# Fitting a minibinder to the helical face of ZapA

The surface this binder covers on ZapA, a cell division protein from Weissella ceti, is almost entirely helical. Hydrophobic side chains lie among charged and polar ones, and an 89-residue minibinder meets them with three helices.

Target sequence: MNKTRYKGMILGEEVVISGTKGETHMDAVFEIVNKQLKELAHMNENLTREQMLTLMAINAVSDQVTMQAEMDAEK

Starting binder: MSKEELLELLEEQKEELEELLEEVKKFNEPYAKIIQKKIRLAQSELEQILKDPEADKEEVFNAGSAGYNTIDIAEYYLRLAKEEEKKKQ

The two are predicted to dock like this:
Amino acid sequence: MNKTRYKGMILGEEVVISGTKGETHMDAVFEIVNKQLKELAHMNENLTREQMLTLMAINAVSDQVTMQAEMDAEK
Amino acid sequence: MSKEELLELLEEQKEELEELLEEVKKFNEPYAKIIQKKIRLAQSELEQILKDPEADKEEVFNAGSAGYNTIDIAEYYLRLAKEEEKKKQ
Repeated sequence: MNKTRYKGMILGEEVVISGTKGETHMDAVFEIVNKQLKELAHMNENLTREQMLTLMAINAVSDQVTMQAEMDAEK
Repeated sequence: MSKEELLELLEEQKEELEELLEEVKKFNEPYAKIIQKKIRLAQSELEQILKDPEADKEEVFNAGSAGYNTIDIAEYYLRLAKEEEKKKQ
């Protein structure tokens, strides 16, 4: 499988990522990330770029941890 | 937003989560059940904050942020599920 190079925009800056994921996958990821960042900015217009990215990262990982705990509890 | 505006946002999310849950229930694949669980957990967390008279602005903000996370993922799932149904027609 060939390495792919994806270009997208996050908070107005170009981001280039190389990897094995396809364009359809990366389009969806960037769409969701940008939508969530816009929602954070809407709720608090005073967030800096760093604060928005930090909150987004925390939310994403918190969701992963929460769903893992739910899967474990169902065993 | 003010705390009061954020609380109105949470009420809107509550309505949207209910609508999304009913839409996701129309699909029977295993991932639909995972998304239903995500929605129900988000509903529970939202209700805890909405019923807490001592919730401060930061707590309401954090609930709204988490609510949007679930809403956006559920909407993405529904788009994929609806597209898959069209391919089978």

All structures and effects here come from prediction, with no binding measured. Replacements are always in the binder, and each variant is built on and compared with the template, the best design so far.

## Where helices 2 and 3 meet the target

The first variant combines Leu41→Ile with Asn69→Tyr and is predicted to boost binding. On helix 3, Asn69 hydrogen-bonds to target Gln36. Tyrosine instead lies against Gln36, Asn59, Ala60 and Asp63, hydrogen-bonding to the last. On helix 2, Ile41 keeps leucine's contact with target Glu70 and adds Thr66. The ring's broader coverage is a plausible benefit, though either replacement could be responsible. Both enter the template.

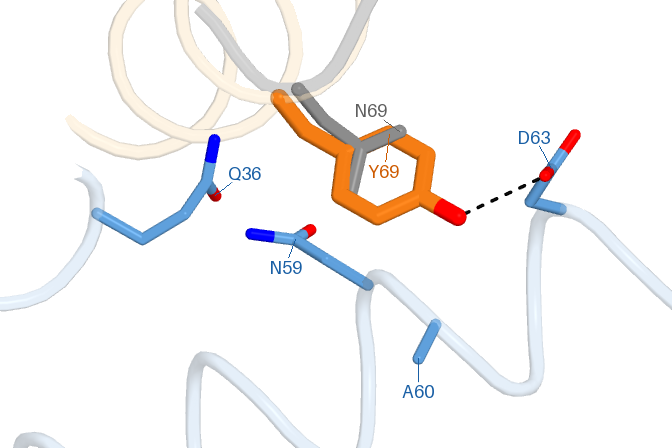
Asn69→Tyr beside target Gln36, Asn59, Ala60 and Asp63, with the old side chain gray, the new one orange and target residues blue. Here and below, any dashes link polar atoms that lie close in one sampled model; the text goes by what most predictions agree on, which may be fewer bonds.

Ile34→Val with Arg79→Lys leaves predicted binding about level, and the template stays. Position 34 only grazes target Met67 with either side chain. Lys79 keeps the positive charge but loses arginine's salt bridge to target Glu31, suggesting that this bridge matters little.

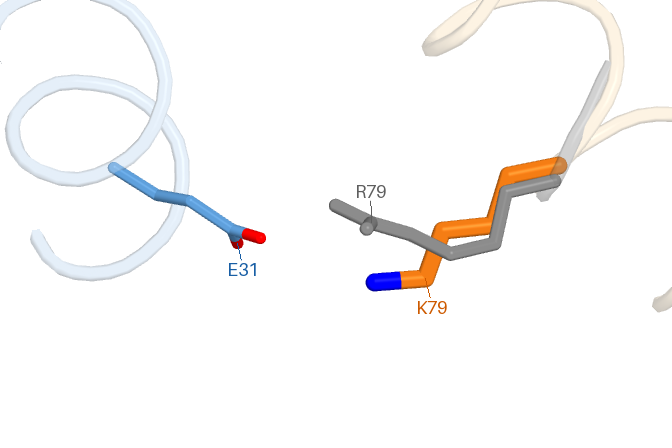
Arg79→Lys beside target Glu31.

Lys37→Tyr plus Ser65→Lys gives a far poorer predicted binder. In the template, Lys37 rests on target Glu70 and forms a salt bridge with Glu74, while Ser65 hydrogen-bonds to target Asn59. The variant cannot be placed reliably, so its contacts are unknown. Losing a charge pair or crowding a small residue's site could each be costly.

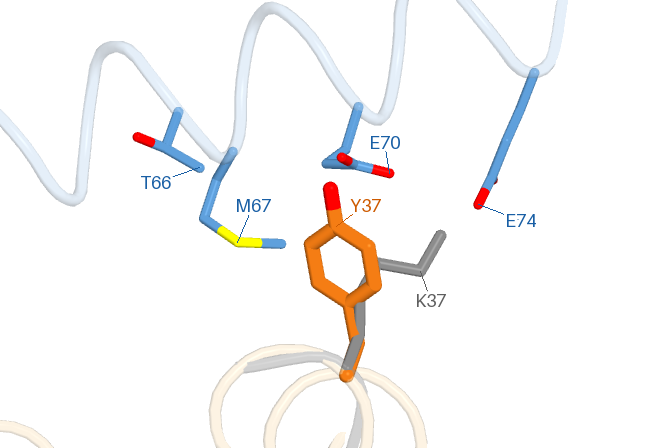
Lys37→Tyr, laid onto the template's pose, near target Thr66, Met67, Glu70 and Glu74.

## The stretch from target Glu31 to Met43

Together, Leu6→Val and Asp72→Asn are predicted to diminish binding. The shorter Val6, on helix 1, hardly reaches target Met43, which leucine packs against. Asp72 has a salt bridge to target Lys35 and a hydrogen bond to Gln36, but sits near the like-charged Glu39. Neutral asparagine hydrogen-bonds to Lys35 and Glu39 instead. Any relief from repulsion apparently fails to offset the lost charge pair, the thinner packing, or both.

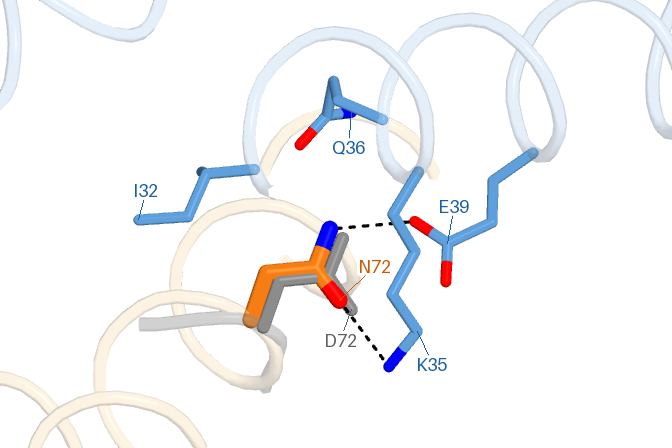
Asp72→Asn among target Ile32, Lys35, Gln36 and Glu39.

Pairing Tyr69→Asn with Asp72→Asn also makes a poorer predicted binder. Position 69 returns to its hydrogen bond with target Gln36, giving up the ring's broad contact, and position 72 again trades its salt bridge for hydrogen bonds. Both changes may contribute.

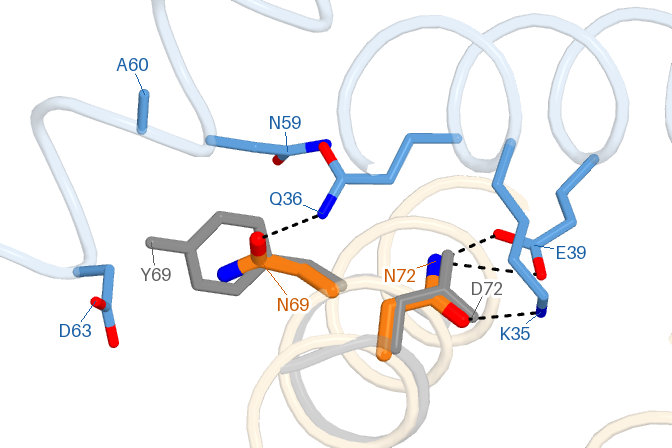
Tyr69→Asn and Asp72→Asn with target Lys35, Gln36, Glu39, Asn59, Ala60 and Asp63.

Leu6→Arg and Asp72→Ser are predicted to diminish binding sharply. Arg6 still lies against target Met43 and hydrogen-bonds to its backbone, but the binder's Met1 loses its own backbone bond there. Ser72 keeps the hydrogen bond to target Gln36, yet has no charge to offer Lys35. Preserving that hydrogen bond is evidently not enough in this pairing.

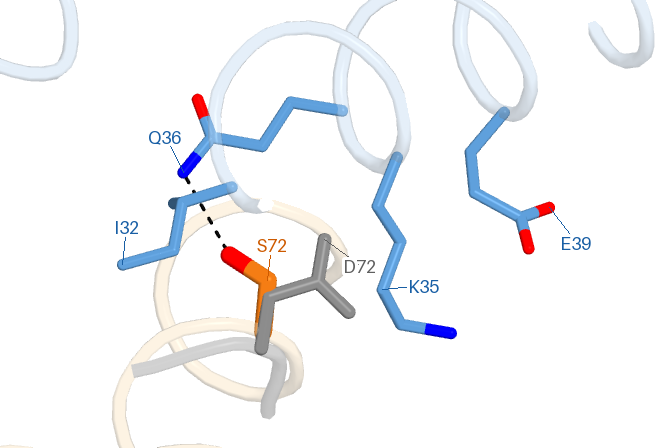
Asp72→Ser near target Ile32, Lys35, Gln36 and Glu39.

With Ile73→Val and Arg79→Tyr, predicted binding is essentially unchanged, and neither is kept. Ile73 only brushes target Ile32, and neither new side chain makes a lasting target contact. The salt bridge to target Glu31 again looks dispensable.

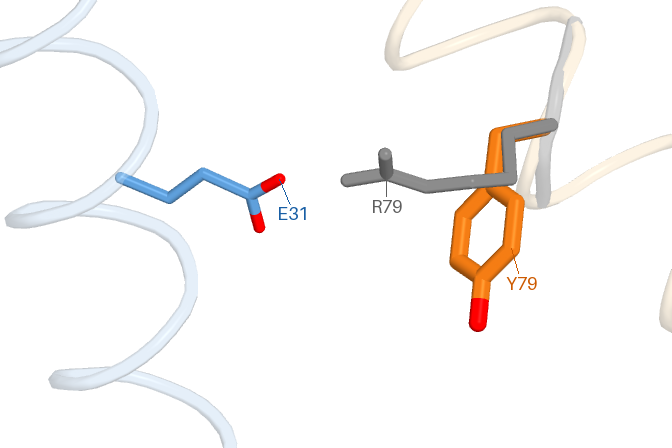
Arg79→Tyr beside target Glu31.

The variant carrying Tyr68→Leu and Asp72→Asn is a much poorer predicted binder. Tyr68 covers target Glu39 and Met43, and leucine touches these plus Gln36 and Leu40. However, position 68 loses its backbone hydrogen bond to Gln36, and Asn72 merely rests against target Lys35 and Gln36. Touching more residues does not seem to replace the ring and the polar pairings.

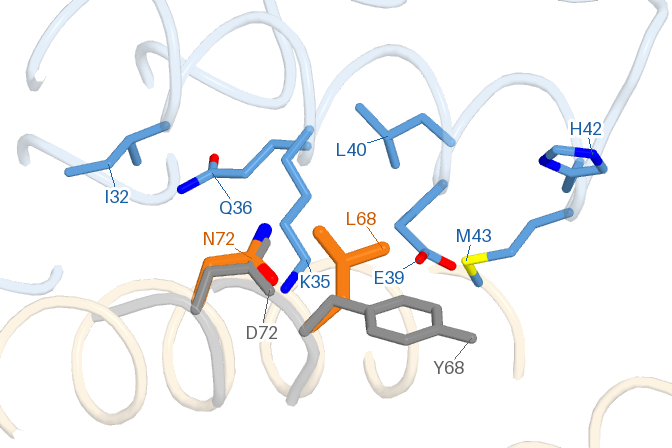
Tyr68→Leu and Asp72→Asn along target Lys35, Gln36, Glu39, Leu40 and Met43.

Met1→Phe alongside Ile73→Val is predicted to diminish binding. At the binder's N-terminus, phenylalanine preserves the backbone hydrogen bond and packing with target Met43 and adds His42. Val73 again loses touch with target Ile32. Its earlier tolerance casts suspicion on Phe1, but the contacts do not explain the decline.

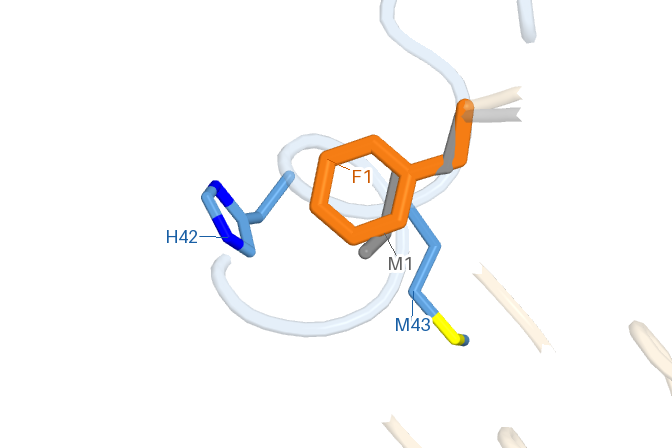
Met1→Phe beside target His42 and Met43.

Combining Tyr68→Leu and Glu75→Tyr yields a poorer predicted binder. This time leucine keeps tyrosine's contacts with target Gln36, Glu39 and Met43. Tyr75, though, scarcely meets target Lys35, where glutamate forms a salt bridge. That fits a preference for acidic partners around this lysine, although the missing ring at 68 may also count.

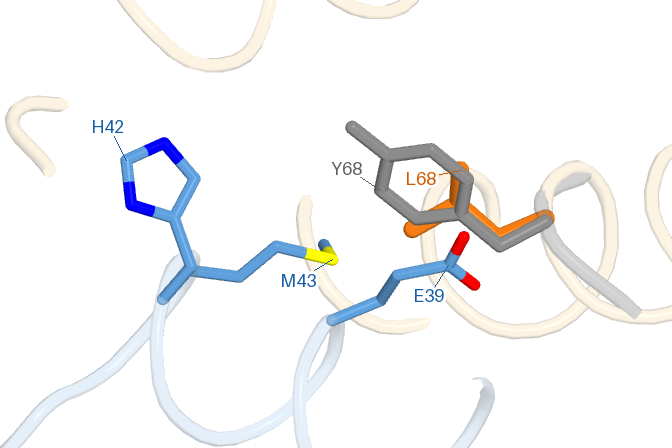
Tyr68→Leu near target Glu39, His42 and Met43.

A large drop in predicted binding follows Asp72→Gln with Tyr76→Met. Gln72 retains only packing against target Lys35, with neither the salt bridge nor the bond to Gln36. Met76 covers target Ala28 and Ile32, as tyrosine does, and adds Glu31, but a flexible chain may fit this hydrophobic spot less well than a flat ring.

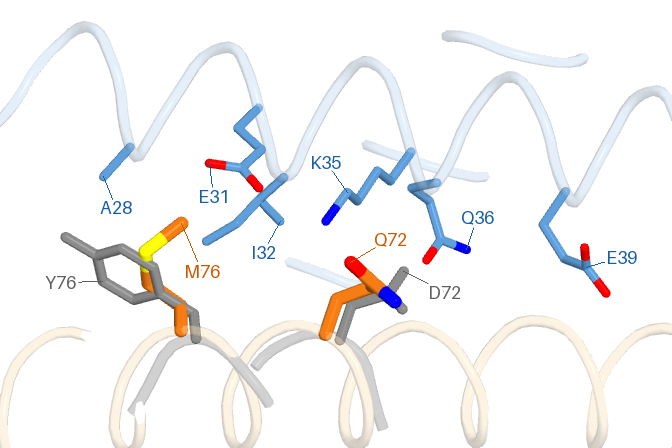
Asp72→Gln and Tyr76→Met with target Ala28, Glu31, Ile32, Lys35 and Gln36.

## Along helix 3 and its neighbours

Phe61→Leu with Asn62→Val produces a better predicted binder. Phe61 touches target Met43, Asn44, Leu47 and Leu55, while leucine keeps only Met43 and Asn44. Position 62 skims target Leu55 before and after, and the binder's Asp72 loses its hydrogen bond to target Gln36. These contacts offer no explanation for the gain, and neither replacement is tested alone. Both join the template.

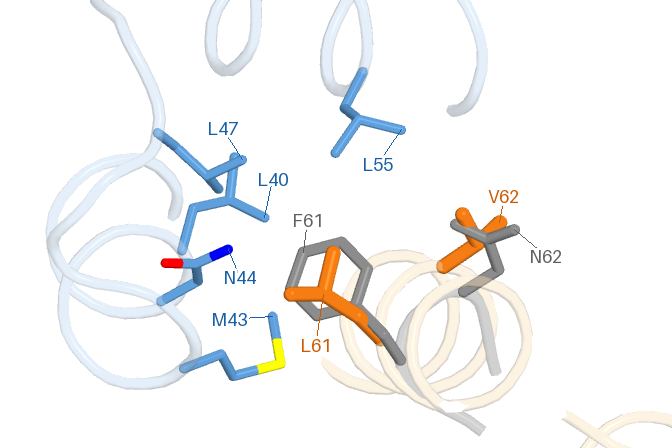
Phe61→Leu and Asn62→Val near target Leu40, Met43, Asn44, Leu47 and Leu55.

Ile41→Lys and Tyr76→Lys together are predicted to diminish binding greatly. Lys41 keeps target Thr66 but loses Glu70, despite their opposite charges. Lys76 gains a salt bridge to target Glu31 and still touches Ile32, but leaves Ala28. Hydrophobic packing seems worth more at one or both sites than added charge.

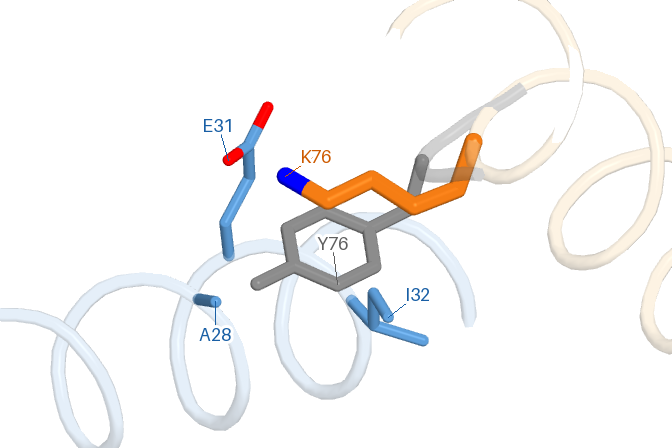
Tyr76→Lys beside target Ala28, Glu31 and Ile32.

Met1→Lys plus Tyr68→Ala makes a poorer predicted binder. Lys1 preserves methionine's contacts and adds a hydrogen bond to target His42. Ala68 still touches target Glu39 but no longer reaches Met43, so the lost hydrophobic cover is a likely cost.

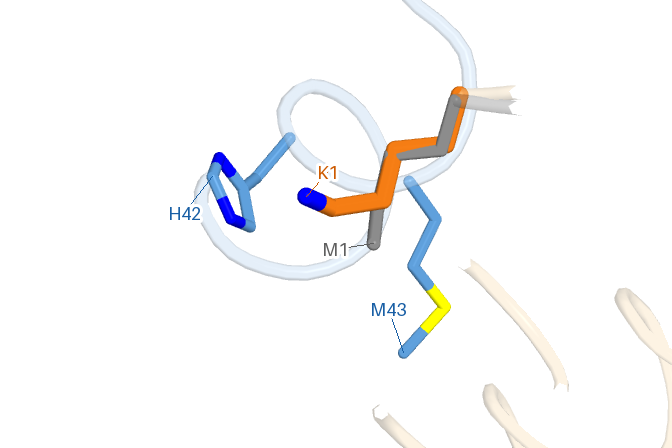
Met1→Lys beside target His42 and Met43.

The pair Ala66→Ser and Tyr69→Trp is predicted to diminish binding. Position 66 remains barely in contact with target Asn59, and tryptophan reproduces tyrosine's contacts, including the hydrogen bond to target Asp63. Elsewhere, Ile41 loses target Thr66 and Asp72 loses Gln36, while Ile73 gains Ile32. The larger ring may shift how the binder sits, though serine cannot be excluded.

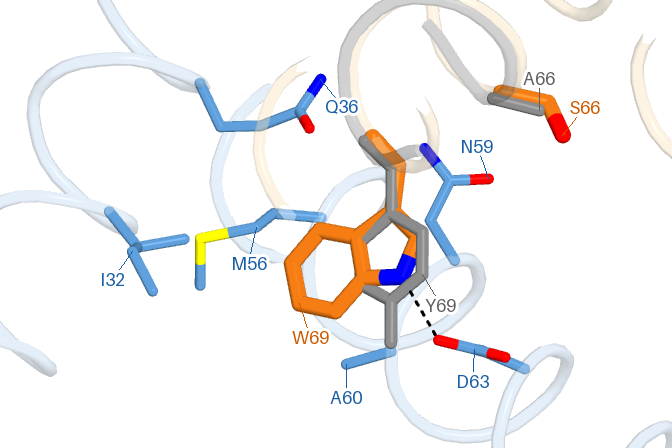
Ala66→Ser and Tyr69→Trp near target Gln36, Asn59, Ala60 and Asp63.

Val62→Ala with Tyr76→Arg is a far poorer predicted binder. Alanine gives up a faint contact with target Leu55. Arg76 touches target Ile32 but not Ala28, and Asp72 slips off target Gln36. As with methionine and lysine at 76, a flexible chain may be a poor substitute for the ring.

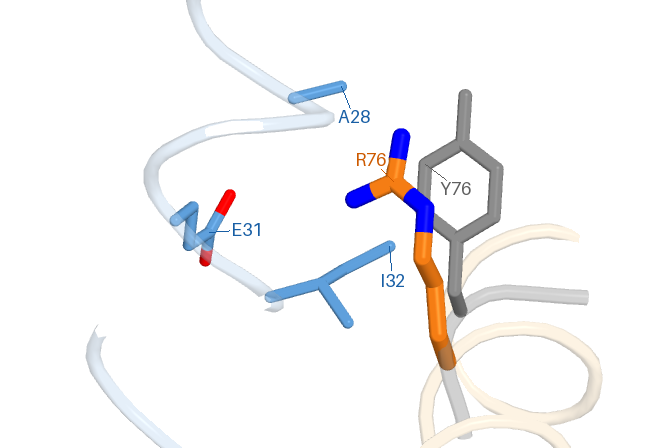
Tyr76→Arg beside target Ala28, Glu31 and Ile32.

Leu9→Ile and Tyr68→Phe have little net effect on predicted binding, so the template stands. On helix 1, Ile9 only brushes target His42 and Met43, where leucine packs against Met43, and Met1 loses its backbone hydrogen bond. Phe68 keeps tyrosine's contacts with target Glu39 and Met43, suggesting that the ring matters more than its hydroxyl.

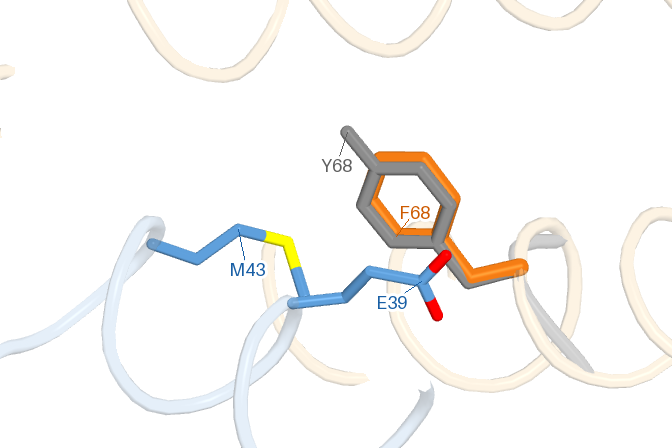
Tyr68→Phe against target Glu39 and Met43.

## What the ZapA surface asks for

The best design carries Leu41→Ile, Phe61→Leu, Asn62→Val and Asn69→Tyr. It is a far better predicted binder than the start, with a confidently modelled interface.

Final binder: MSKEELLELLEEQKEELEELLEEVKKFNEPYAKIIQKKIRIAQSELEQILKDPEADKEEVLVAGSAGYYTIDIAEYYLRLAKEEEKKKQ

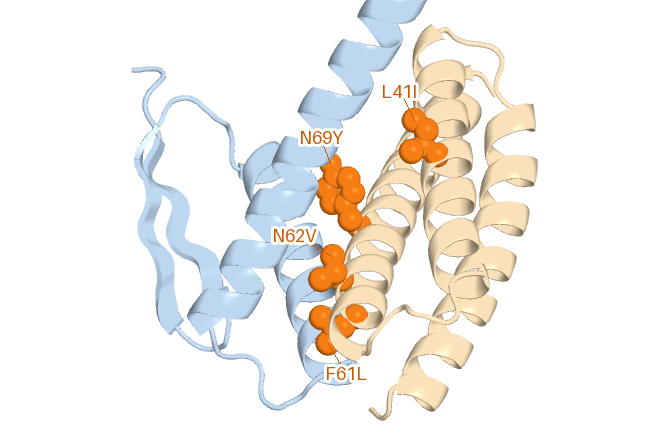
The final complex, with the target pale blue, the binder pale orange and side chains that differ from the start as orange spheres.

Because replacements come in pairs, single-position preferences are inferences. The predictions favor aromatic rings along binder helix 3: tyrosine or phenylalanine at 68 over target Glu39 and Met43, tyrosine at 69 reaching target Asp63, and tyrosine at 76 over target Ala28 and Ile32. They also favor acidic Asp72 and Glu75 facing target Lys35. Every variant that neutralizes either is a poorer predicted binder.

Around target Met43, the favored binder residues are the hydrophobic Met1, Leu6 and Leu61, with Val62 alongside. Elsewhere, the predictions support keeping Ile41 against target Thr66 and Glu70, Lys37 by the target's glutamates, and small Ser65 at target Asn59. Binder positions 34, 73 and 79 appear tolerant of the changes tried.

The changes to avoid are removing the acids around target Lys35, swapping the rings at 68 or 76 for nonaromatic chains, and assuming that a larger side chain or an extra salt bridge will improve predicted binding.